# Minibinder mutations at the surface of ArcA

The target is the aerobic respiration control protein ArcA from Gammaproteobacteria.

Target sequence: MTTSPNRFNPRELTIRARNLLSRTMNLGTVSEERRSVESYKFNGWELDINSRSLIGPDGEQYKLPRSEFRAMLHFCENPGKIQSRAELLKKMTGRELKPHDRTVDVTIRRIRKHFESTPDTPEIIATIHGEGYRFCGDLED

Starting binder sequence: SLEEFVLEMKGEAELMLFDYEDMSEKEIRANFAMFRRVINAGKANGLDVEEFEKLYNELYAKIYLQ

Predicted complex (target, then binder):
């Protein structure tokens, strides 16, 4: 089967999946097109999708460059999965990984620096040596 | 080491190629100044910085000449 771009909003897919139990979708009703993921919350932090911001436990807001935001979004959508540097770079920028490319490593360092504002912060993004990075945040919901 | 730092700064330049529209003019100029210093230090220490210098020129053209 050939791969096609996914044109559906992931939030709409979530709404449709949850409504399957109600059987109202089989009666011609899509319950709510408006139900969508607005943020990801973890360990007192929040990734706000609309504002492309990271919000700390103290309420400080950090507007993210698009590369950092795309990396964080991908991590939150794939919690616990090891993400190779090639996969991350493609999500962040759309380009292919080159030999000796430090772009992903630099991005991870910038992201980690935000979390360093919280004393004794658990490791939110873990380095998996030889394989890549993994989101270890304790996602709510 | 200087070699590791050069690679790290090249990575910063790769990111800037993507993120420059989210950066202030002050940040952009500061980054170019740092990249130039790192390229020059690499040359002075016998490191191959040809790809980094090409990236520098591409980045400059994209931001200021396009």
């Amino acid at each position: 089967m050939t791969t096609s771009p996914n044109r559906f909003n992931p939030r709409e897919l979530t709404i449709r999946a949850r409504n399957l139990l109600s059987r109202t979708m089989n009666l011609g009703t899509v319950s709510e097109e408006r139900r969508s993921v607005e943020s990801y919350k973890f360990n007192g932090w929040e990734l706000d999708i609309n504002s492309r911001s990271l919000i700390g436990p103290d309420g400080e807001q950090y507007k993210l460059p698009r590369s950092e935001f795309r990396a964080m979004l991908h991590f939150c959508e794939n919690p616990g999965k090891i993400q190779s540097r090639a996969e991350l770079l493609k999500k962040m920028t759309g380009r292919e990984l080159k030999p000796h490319d430090r772009t992903v490593d630099v991005t991870i360092r910038r992201i980690r620096k935000h979390f360093e504002s919280t004393p004794d912060t658990p490791e939110i993004i873990a380095t998996i040596h030889g394989e890549g990075y993994r989101f270890c945040g304790d996602l709510e919901d | 080491s200087l070699e590791e730092f050069v690679l790290e700064m090249k990575g910063e330049a790769e990111l800037m190629l993507f993120d420059y529209e989210d950066m202030s003019e002050k940040e952009i100029r500061a980054n170019f100044a740092m990249f130039r210093r790192v390229i020059n230090a690499g040359k002075a220490n016998g490191l191959d910085v040809e790809e980094f210098e090409k990236l520098y020129n591409e980045l400059y053209a994209k931001i200021y000449l396009q």

The structures and the effects on binding described here all come from computation, so they are plausible estimates rather than measurements.

## The middle of the binder's first helix

The first design makes the mutation Gly11Tyr in the starting binder, and predicted affinity falls sharply. Binder Gly11 lies in the first helix, just grazing the target's Arg102, Thr103 and Val106. With tyrosine there, the binder has no reliable placement on ArcA. Glycine lets a helix approach another surface very closely, and the likely explanation is that this gap has no room for an aromatic ring.

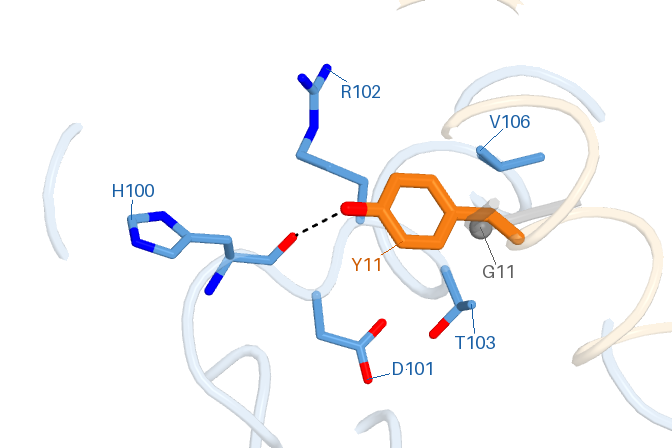
Gly11Tyr beside target Arg102, Thr103 and Val106, with the old residue in gray, the new side chain in orange and the target's residues in blue. These views use one predicted model apiece and draw its polar contacts as dashes; the text follows the consensus of the predictions, so the two can differ.

With Leu15Asn, the modelled interaction gets much weaker than that of the starting binder. Leu15, one turn further along, nestles against the target's Thr103, Val106, Thr107 and Arg110, and the asparagine variant finds no convincing bound position. The shorter, polar amide probably gives up hydrophobic contact with the valine and the threonine methyl groups, while being costly to remove from water.

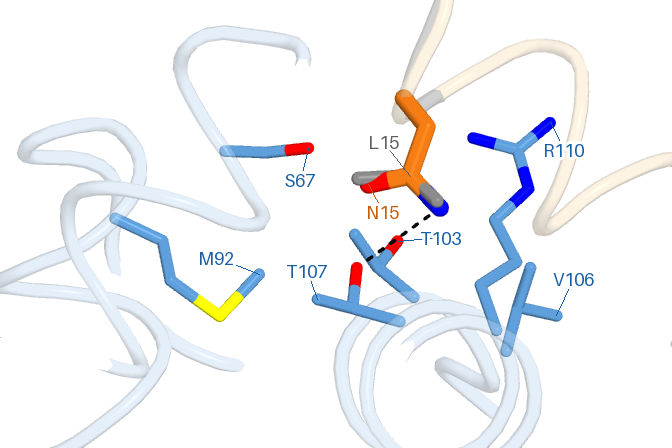
Leu15Asn, with target Thr103, Val106, Thr107 and Arg110 around it.

Leu15Phe is also expected to hurt a great deal. Phenylalanine keeps the position hydrophobic, yet the complex again cannot be modelled with confidence. Taken with the asparagine result, this suggests that the patch around target Val106 selects for shape as well as nonpolar character, fitting a branched leucine better than a broad, flat ring.

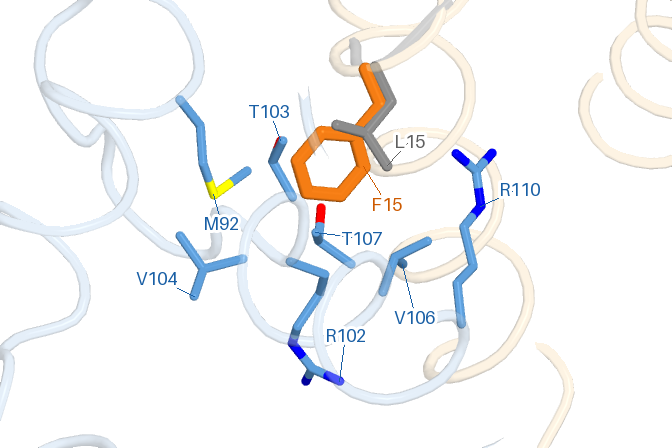
Leu15Phe laid onto the starting design's pose, near target Thr103, Val106, Thr107 and Arg110.

## Around the target's Pro65, Arg66 and Ser67

Predicted affinity drops steeply with Asp19Leu. In the starting binder, Asp19 rests against target Pro65, hydrogen bonds to both the side chain and the backbone of Ser67, and forms a salt bridge with Arg110. The leucine variant has no dependable pose. Leucine has a similar branched outline but can neither accept hydrogen bonds nor offset a charge, so it would presumably leave these polar target groups covered and without a partner.

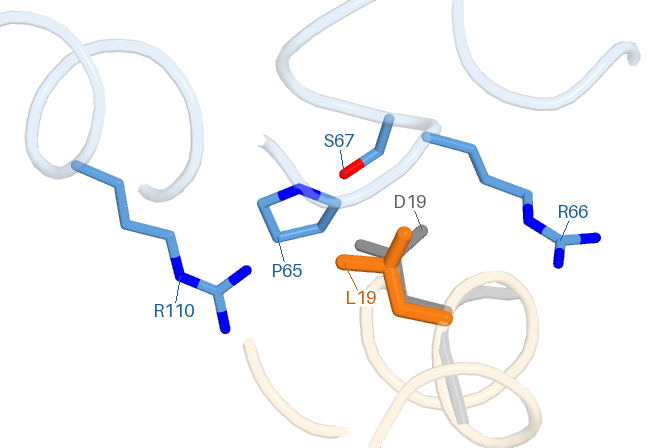
Asp19Leu superimposed on the starting design's pose, with target Pro65, Arg66, Ser67 and Arg110.

The next design combines Glu14Lys/Asp22Glu, and the modelled interaction becomes far weaker. Binder Glu14 originally pairs with the target's Arg95 and Lys98 and leans on Thr103. Binder Asp22 pairs with Arg52 and Arg66, touches Pro65 and hydrogen bonds to the Arg66 backbone. The double mutant does not settle into a trustworthy position. Lysine would bring positive charge to an already positive patch, while the longer glutamate might overshoot the backbone hydrogen bond. Either could be responsible.

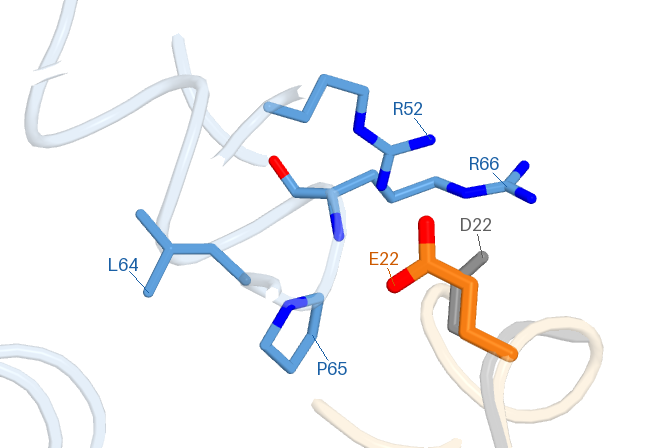
Asp22Glu placed on the starting design's pose, next to target Arg52, Pro65 and Arg66.

## Binder position 18 and the sites along its helix

Glu8Arg/Phe18Met lowers predicted affinity relative to the starting binder. Binder Glu8 forms a salt bridge with target Arg109, and arginine turns that into a close approach of like charges. Binder Phe18 spreads across the target's Arg66, Ser67, Arg70, Met92 and Thr93. Methionine retains contact with Arg66, Ser67 and Thr93 and makes a backbone hydrogen bond with Arg66.

Elsewhere, binder Glu12 loses its bridge to target Arg109, binder Asp19 loses its bridge to Arg110, and binder Asp22 comes away from Pro65. Charge repulsion is a plausible cause of the decline, though its share cannot be separated from that of the methionine.

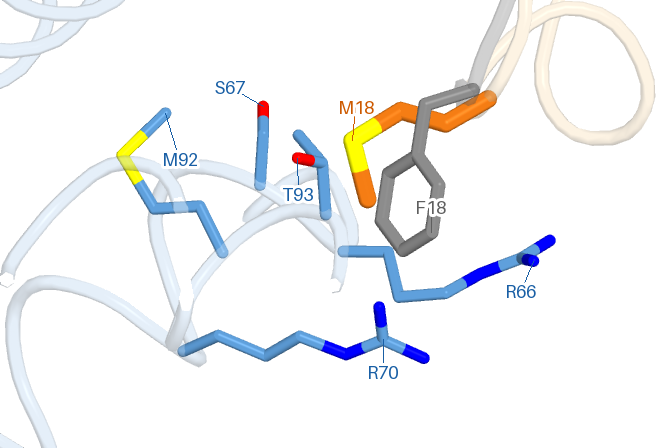
Phe18Met among target Arg66, Ser67, Arg70, Met92 and Thr93.

With Glu4Asp/Phe18Ile, predicted affinity rises greatly. Binder Glu4 only brushes target Arg102, whereas the shorter aspartate forms a salt bridge with it. At position 18, isoleucine exchanges the ring's broad contacts for a compact fit against target Thr93. The new ion pair may secure the beginning of the helix, and the smaller side chain may let the helix seat more comfortably, but neither mutation is tested alone. Both are carried forward, making this the best design so far.

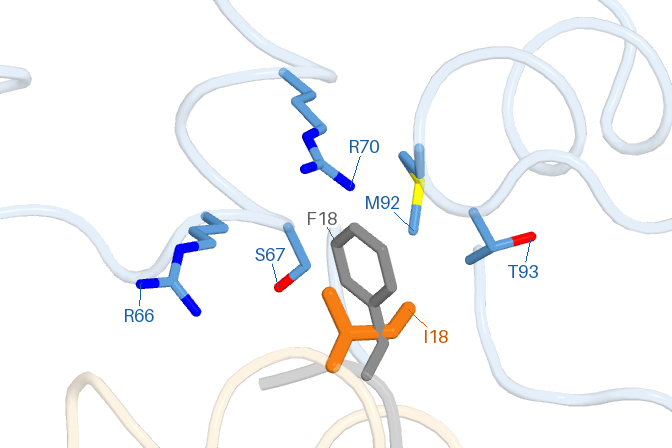
Phe18Ile, shown with target Thr93 and nearby Arg66, Ser67, Arg70 and Met92.

Adding Glu8Ser/Glu14Phe to that design weakens the modelled interaction. Binder Ser8 gives up the salt bridge with target Arg109 and only skims Arg102, Val106 and Arg109. Binder Phe14 lies against target Arg95, replacing the glutamate's bridges to Arg95 and Lys98 and its contact with Thr103. Both mutations remove negative charge from a strongly basic surface, which probably costs more than the ring contact returns.

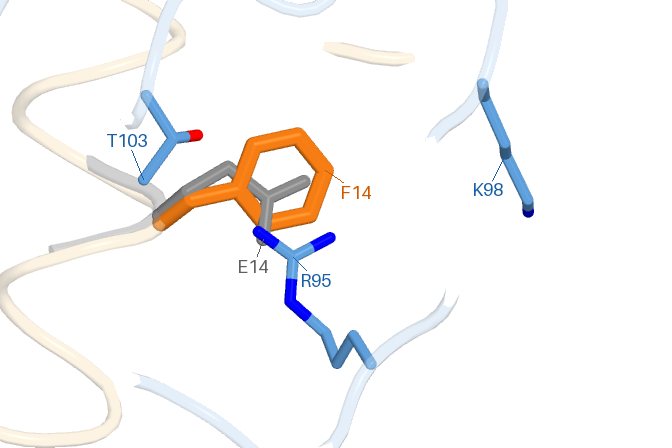
Glu14Phe facing target Arg95, Lys98 and Thr103.

Glu14Tyr/Ile18Tyr is expected to hurt severely compared with the best design so far. Binder Tyr14 has only glancing contact with the target's Arg95, Lys98 and Thr103, and the salt bridges are gone. Binder Tyr18 reaches beyond Thr93 to the target's Arg66, Ser67 and Met92, hydrogen bonding to Arg70 and the Met92 backbone. However, the binder shifts, and its Asp22 loses contact with target Pro65. A side chain can gain contacts locally while the design as a whole fares worse, perhaps because the helix must move to accommodate it.

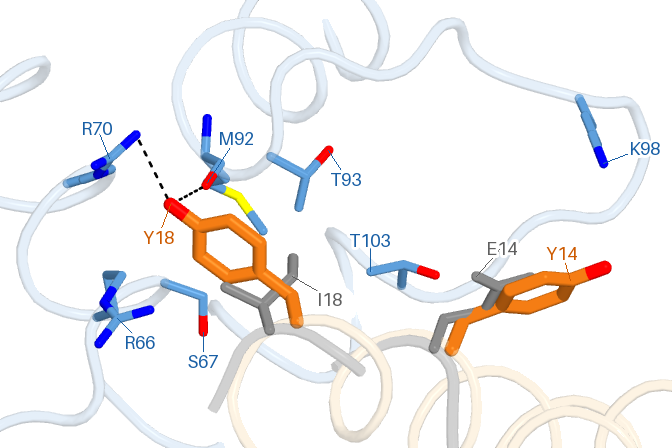
Glu14Tyr and Ile18Tyr, with target Arg66, Ser67, Arg70, Met92, Thr93, Lys98 and Thr103.

## Along the target's basic surface

Asp22Asn brings a large fall in predicted affinity. In the best design so far, binder Asp22 bridges to the target's Arg52 and Arg66, sits against Pro65 and Arg66, and hydrogen bonds to the Arg66 backbone. Asparagine is almost the same size and can still accept a hydrogen bond, yet the variant has no credible docked position. This points to the negative charge as an important part of what position 22 supplies.

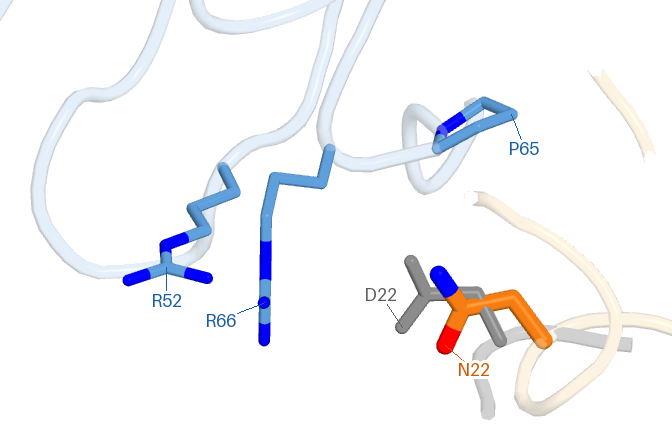
Asp22Asn beside target Arg52, Pro65 and Arg66.

When Glu14Tyr is made alone, the modelled interaction gets weaker than in the best design so far. The ring rests on target Arg95, but the glutamate's bridges to Arg95 and Lys98 and its contact with Thr103 disappear. An aromatic face can interact favorably with arginine, though here it seems a poorer partner than a carboxylate. The loss is milder than with Glu14Tyr/Ile18Tyr, which suggests that Tyr18 adds a penalty of its own in that pair.

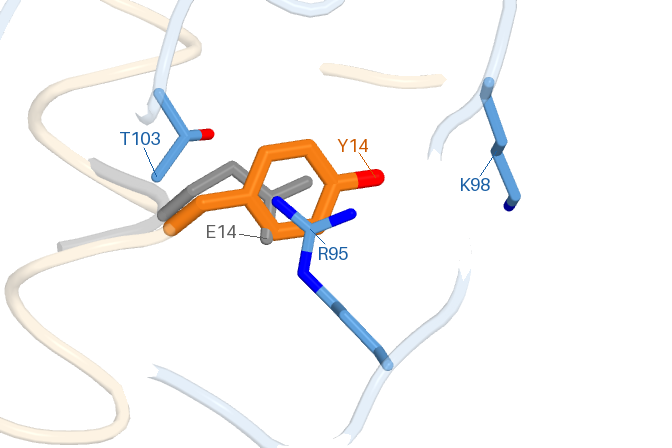
Glu14Tyr with target Arg95, Lys98 and Thr103.

For Leu7Tyr/Ile18Tyr, predicted affinity falls a long way. Binder Leu7 lies against the target's His100 and Arg102, and tyrosine keeps only the His100 contact. Binder Tyr18 touches target Thr93, as isoleucine does, so its extra bulk gains no further partner. The lost Arg102 contact and an awkward fit at position 18 could both contribute.

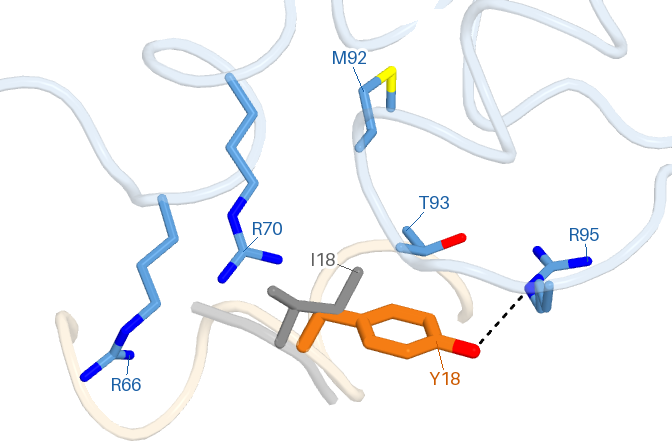
Ile18Tyr near target Arg66, Arg70, Met92, Thr93 and Arg95.

The pair Glu3Arg/Ile18Tyr makes the modelled interaction much weaker than that of the best design so far. Binder Glu3 has no consistent target partner, and arginine merely grazes target His100. Tyr18 again sits against target Thr93.

The binder also moves. Its Phe5 now meets the target's Leu13 and Thr14, and its Glu8 pairs with target Arg18, while the contacts of binder Glu14 with target Lys98 and binder Asp22 with target Pro65 are lost. Added positive charge and the bulky ring may each disturb the original seating.

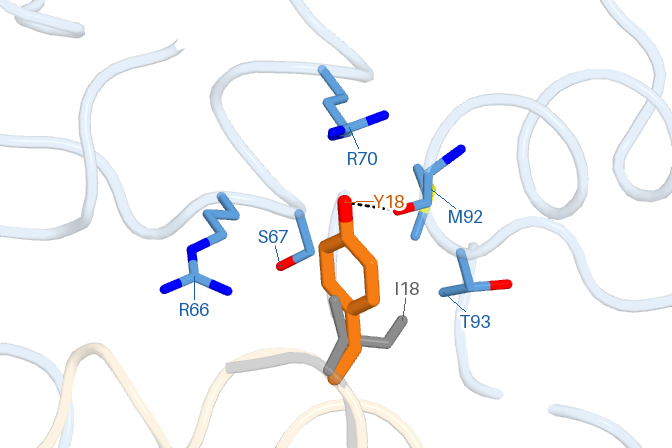
Ile18Tyr with the earlier binder laid onto the new pose, alongside target Arg66, Ser67, Arg70, Met92 and Thr93.

Glu14Gln is expected to hurt binding. Glutamine preserves the length of binder Glu14 but removes its charge. The bridges to the target's Arg95 and Lys98 vanish, only faint contact with Arg95 and Thr103 remains, and the pose shifts. Since the size hardly changes, this supports a preference for negative charge at position 14, consistent with the lysine, phenylalanine and tyrosine variants.

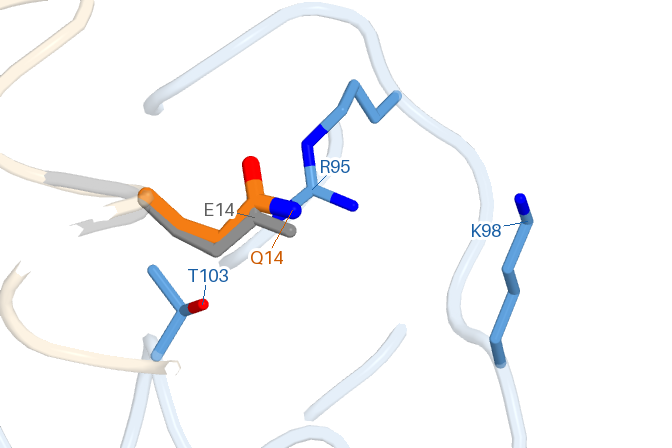
Glu14Gln opposite target Arg95, Lys98 and Thr103.

Predicted affinity falls sharply with Glu12Phe. In the best design so far, binder Glu12 lies against target Val106 and forms a salt bridge with Arg110. Phenylalanine contacts Arg110 but keeps neither the ion pair nor the valine contact. As the binder shifts, its Glu14 presses against target Arg95 and loses Lys98, and its Ile18 reaches target Arg66. Glutamate probably suits position 12 because it offers both a short hydrocarbon stretch for the valine and a charged tip for the arginine.

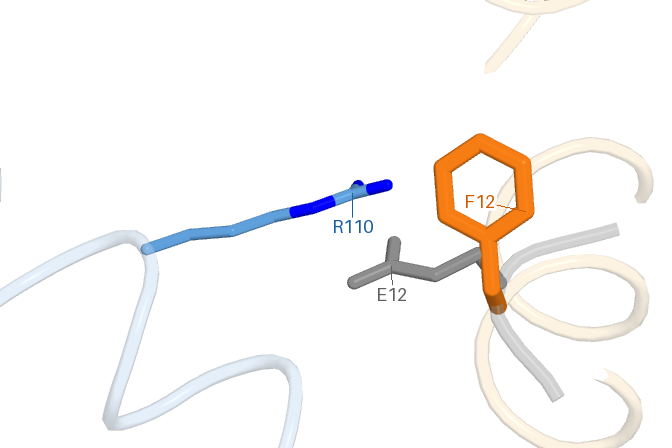
Glu12Phe by target Arg110, with the earlier binder laid onto the new pose.

## Binder positions 9, 14 and 18

With Met9Lys, predicted affinity rises above that of the best design so far. Neither methionine nor lysine at this first-helix position makes lasting contact with ArcA. The salt bridges from binder Glu14 to target Lys98 and from binder Asp19 to target Arg110 actually drop out, so the contacts do not explain the gain. An effect on the binder's own helix or surface is possible. Lys9 is carried forward with Asp4 and Ile18.

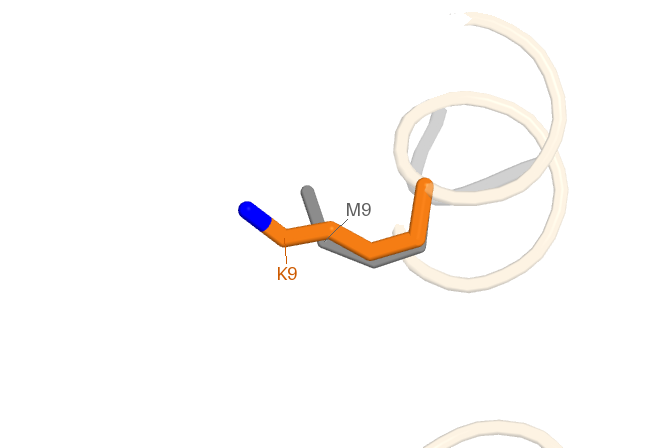
Met9Lys, with no target residue close enough to be drawn.

On this new background, Glu14Tyr/Ile18Tyr weakens the modelled interaction. Binder Tyr14 rests against target Arg95 and hydrogen bonds to Lys98, but gives up the glutamate's Arg95 salt bridge and Thr103 contact. Binder Tyr18 keeps the isoleucine's contact with target Thr93 and loses the one with Ser67. Binder Glu51 gains a bridge to target Lys98, which apparently does not compensate. The decline is less severe than for the same pair before Met9Lys, but the tyrosines are not kept.

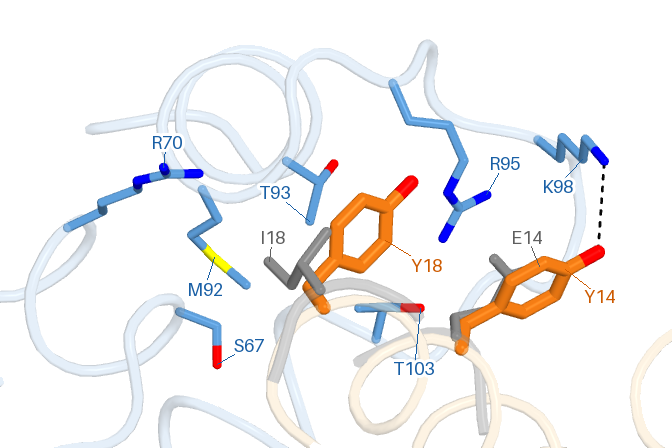
Glu14Tyr and Ile18Tyr, with target Ser67, Arg70, Met92, Thr93, Arg95, Lys98 and Thr103.

## The complex and what ArcA favors

The best design overall is Glu4Asp/Met9Lys/Phe18Ile. Its predicted affinity is far higher than that of the starting binder, and its interface is modelled with confidence.

Final binder sequence: SLEDFVLEKKGEAELMLIDYEDMSEKEIRANFAMFRRVINAGKANGLDVEEFEKLYNELYAKIYLQ

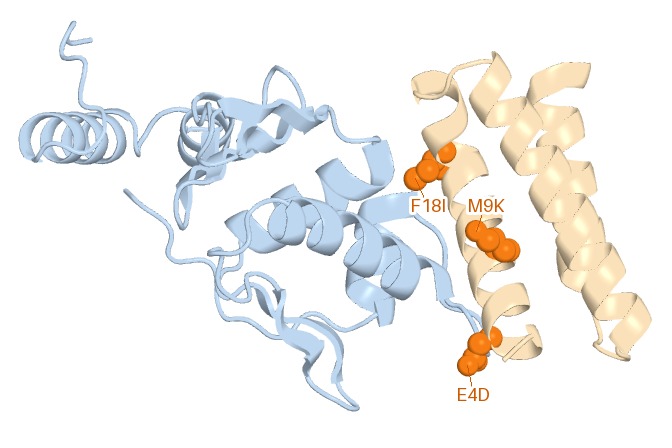
The whole final complex, with the target in pale blue, the binder in pale orange and the side chains that differ from the start as orange spheres.

The predictions favor a single helix presenting acidic side chains to ArcA's arginines. Binder Asp4 pairs with target Arg102, Glu8 with Arg109, Glu12 with Arg110, Glu14 with Arg95, Glu21 with Arg66, and Asp22 with Arg52 and Arg66. The case for a carboxylate is clearest at binder positions 14 and 22, where even the matching amide lowers predicted affinity. Binder Asp19 supplies hydrogen bonds to the target's Arg66 and Ser67 backbone and the Ser67 side chain. Glu21 is never varied, so its role rests on the modelled contact alone.

Between these charges, the predictions favor compact residues. Binder Gly11 allows a close approach, Leu15 fits against the target's Thr103, Val106 and Thr107, and Leu7 lies along target His100 and Arg102. Binder Ile18 sits against target Ser67 and Thr93, although its benefit is not separated from that of Asp4. Away from the contact surface, lysine is preferred to methionine at binder position 9 for reasons that remain unclear.

The predictions argue against neutralizing or reversing the acidic contacts, placing leucine at binder position 19, or putting asparagine at position 15. They also disfavor new aromatic rings on this face: every design that introduces one, at binder position 7, 11, 12, 14, 15 or 18, has lower predicted affinity than the design it comes from.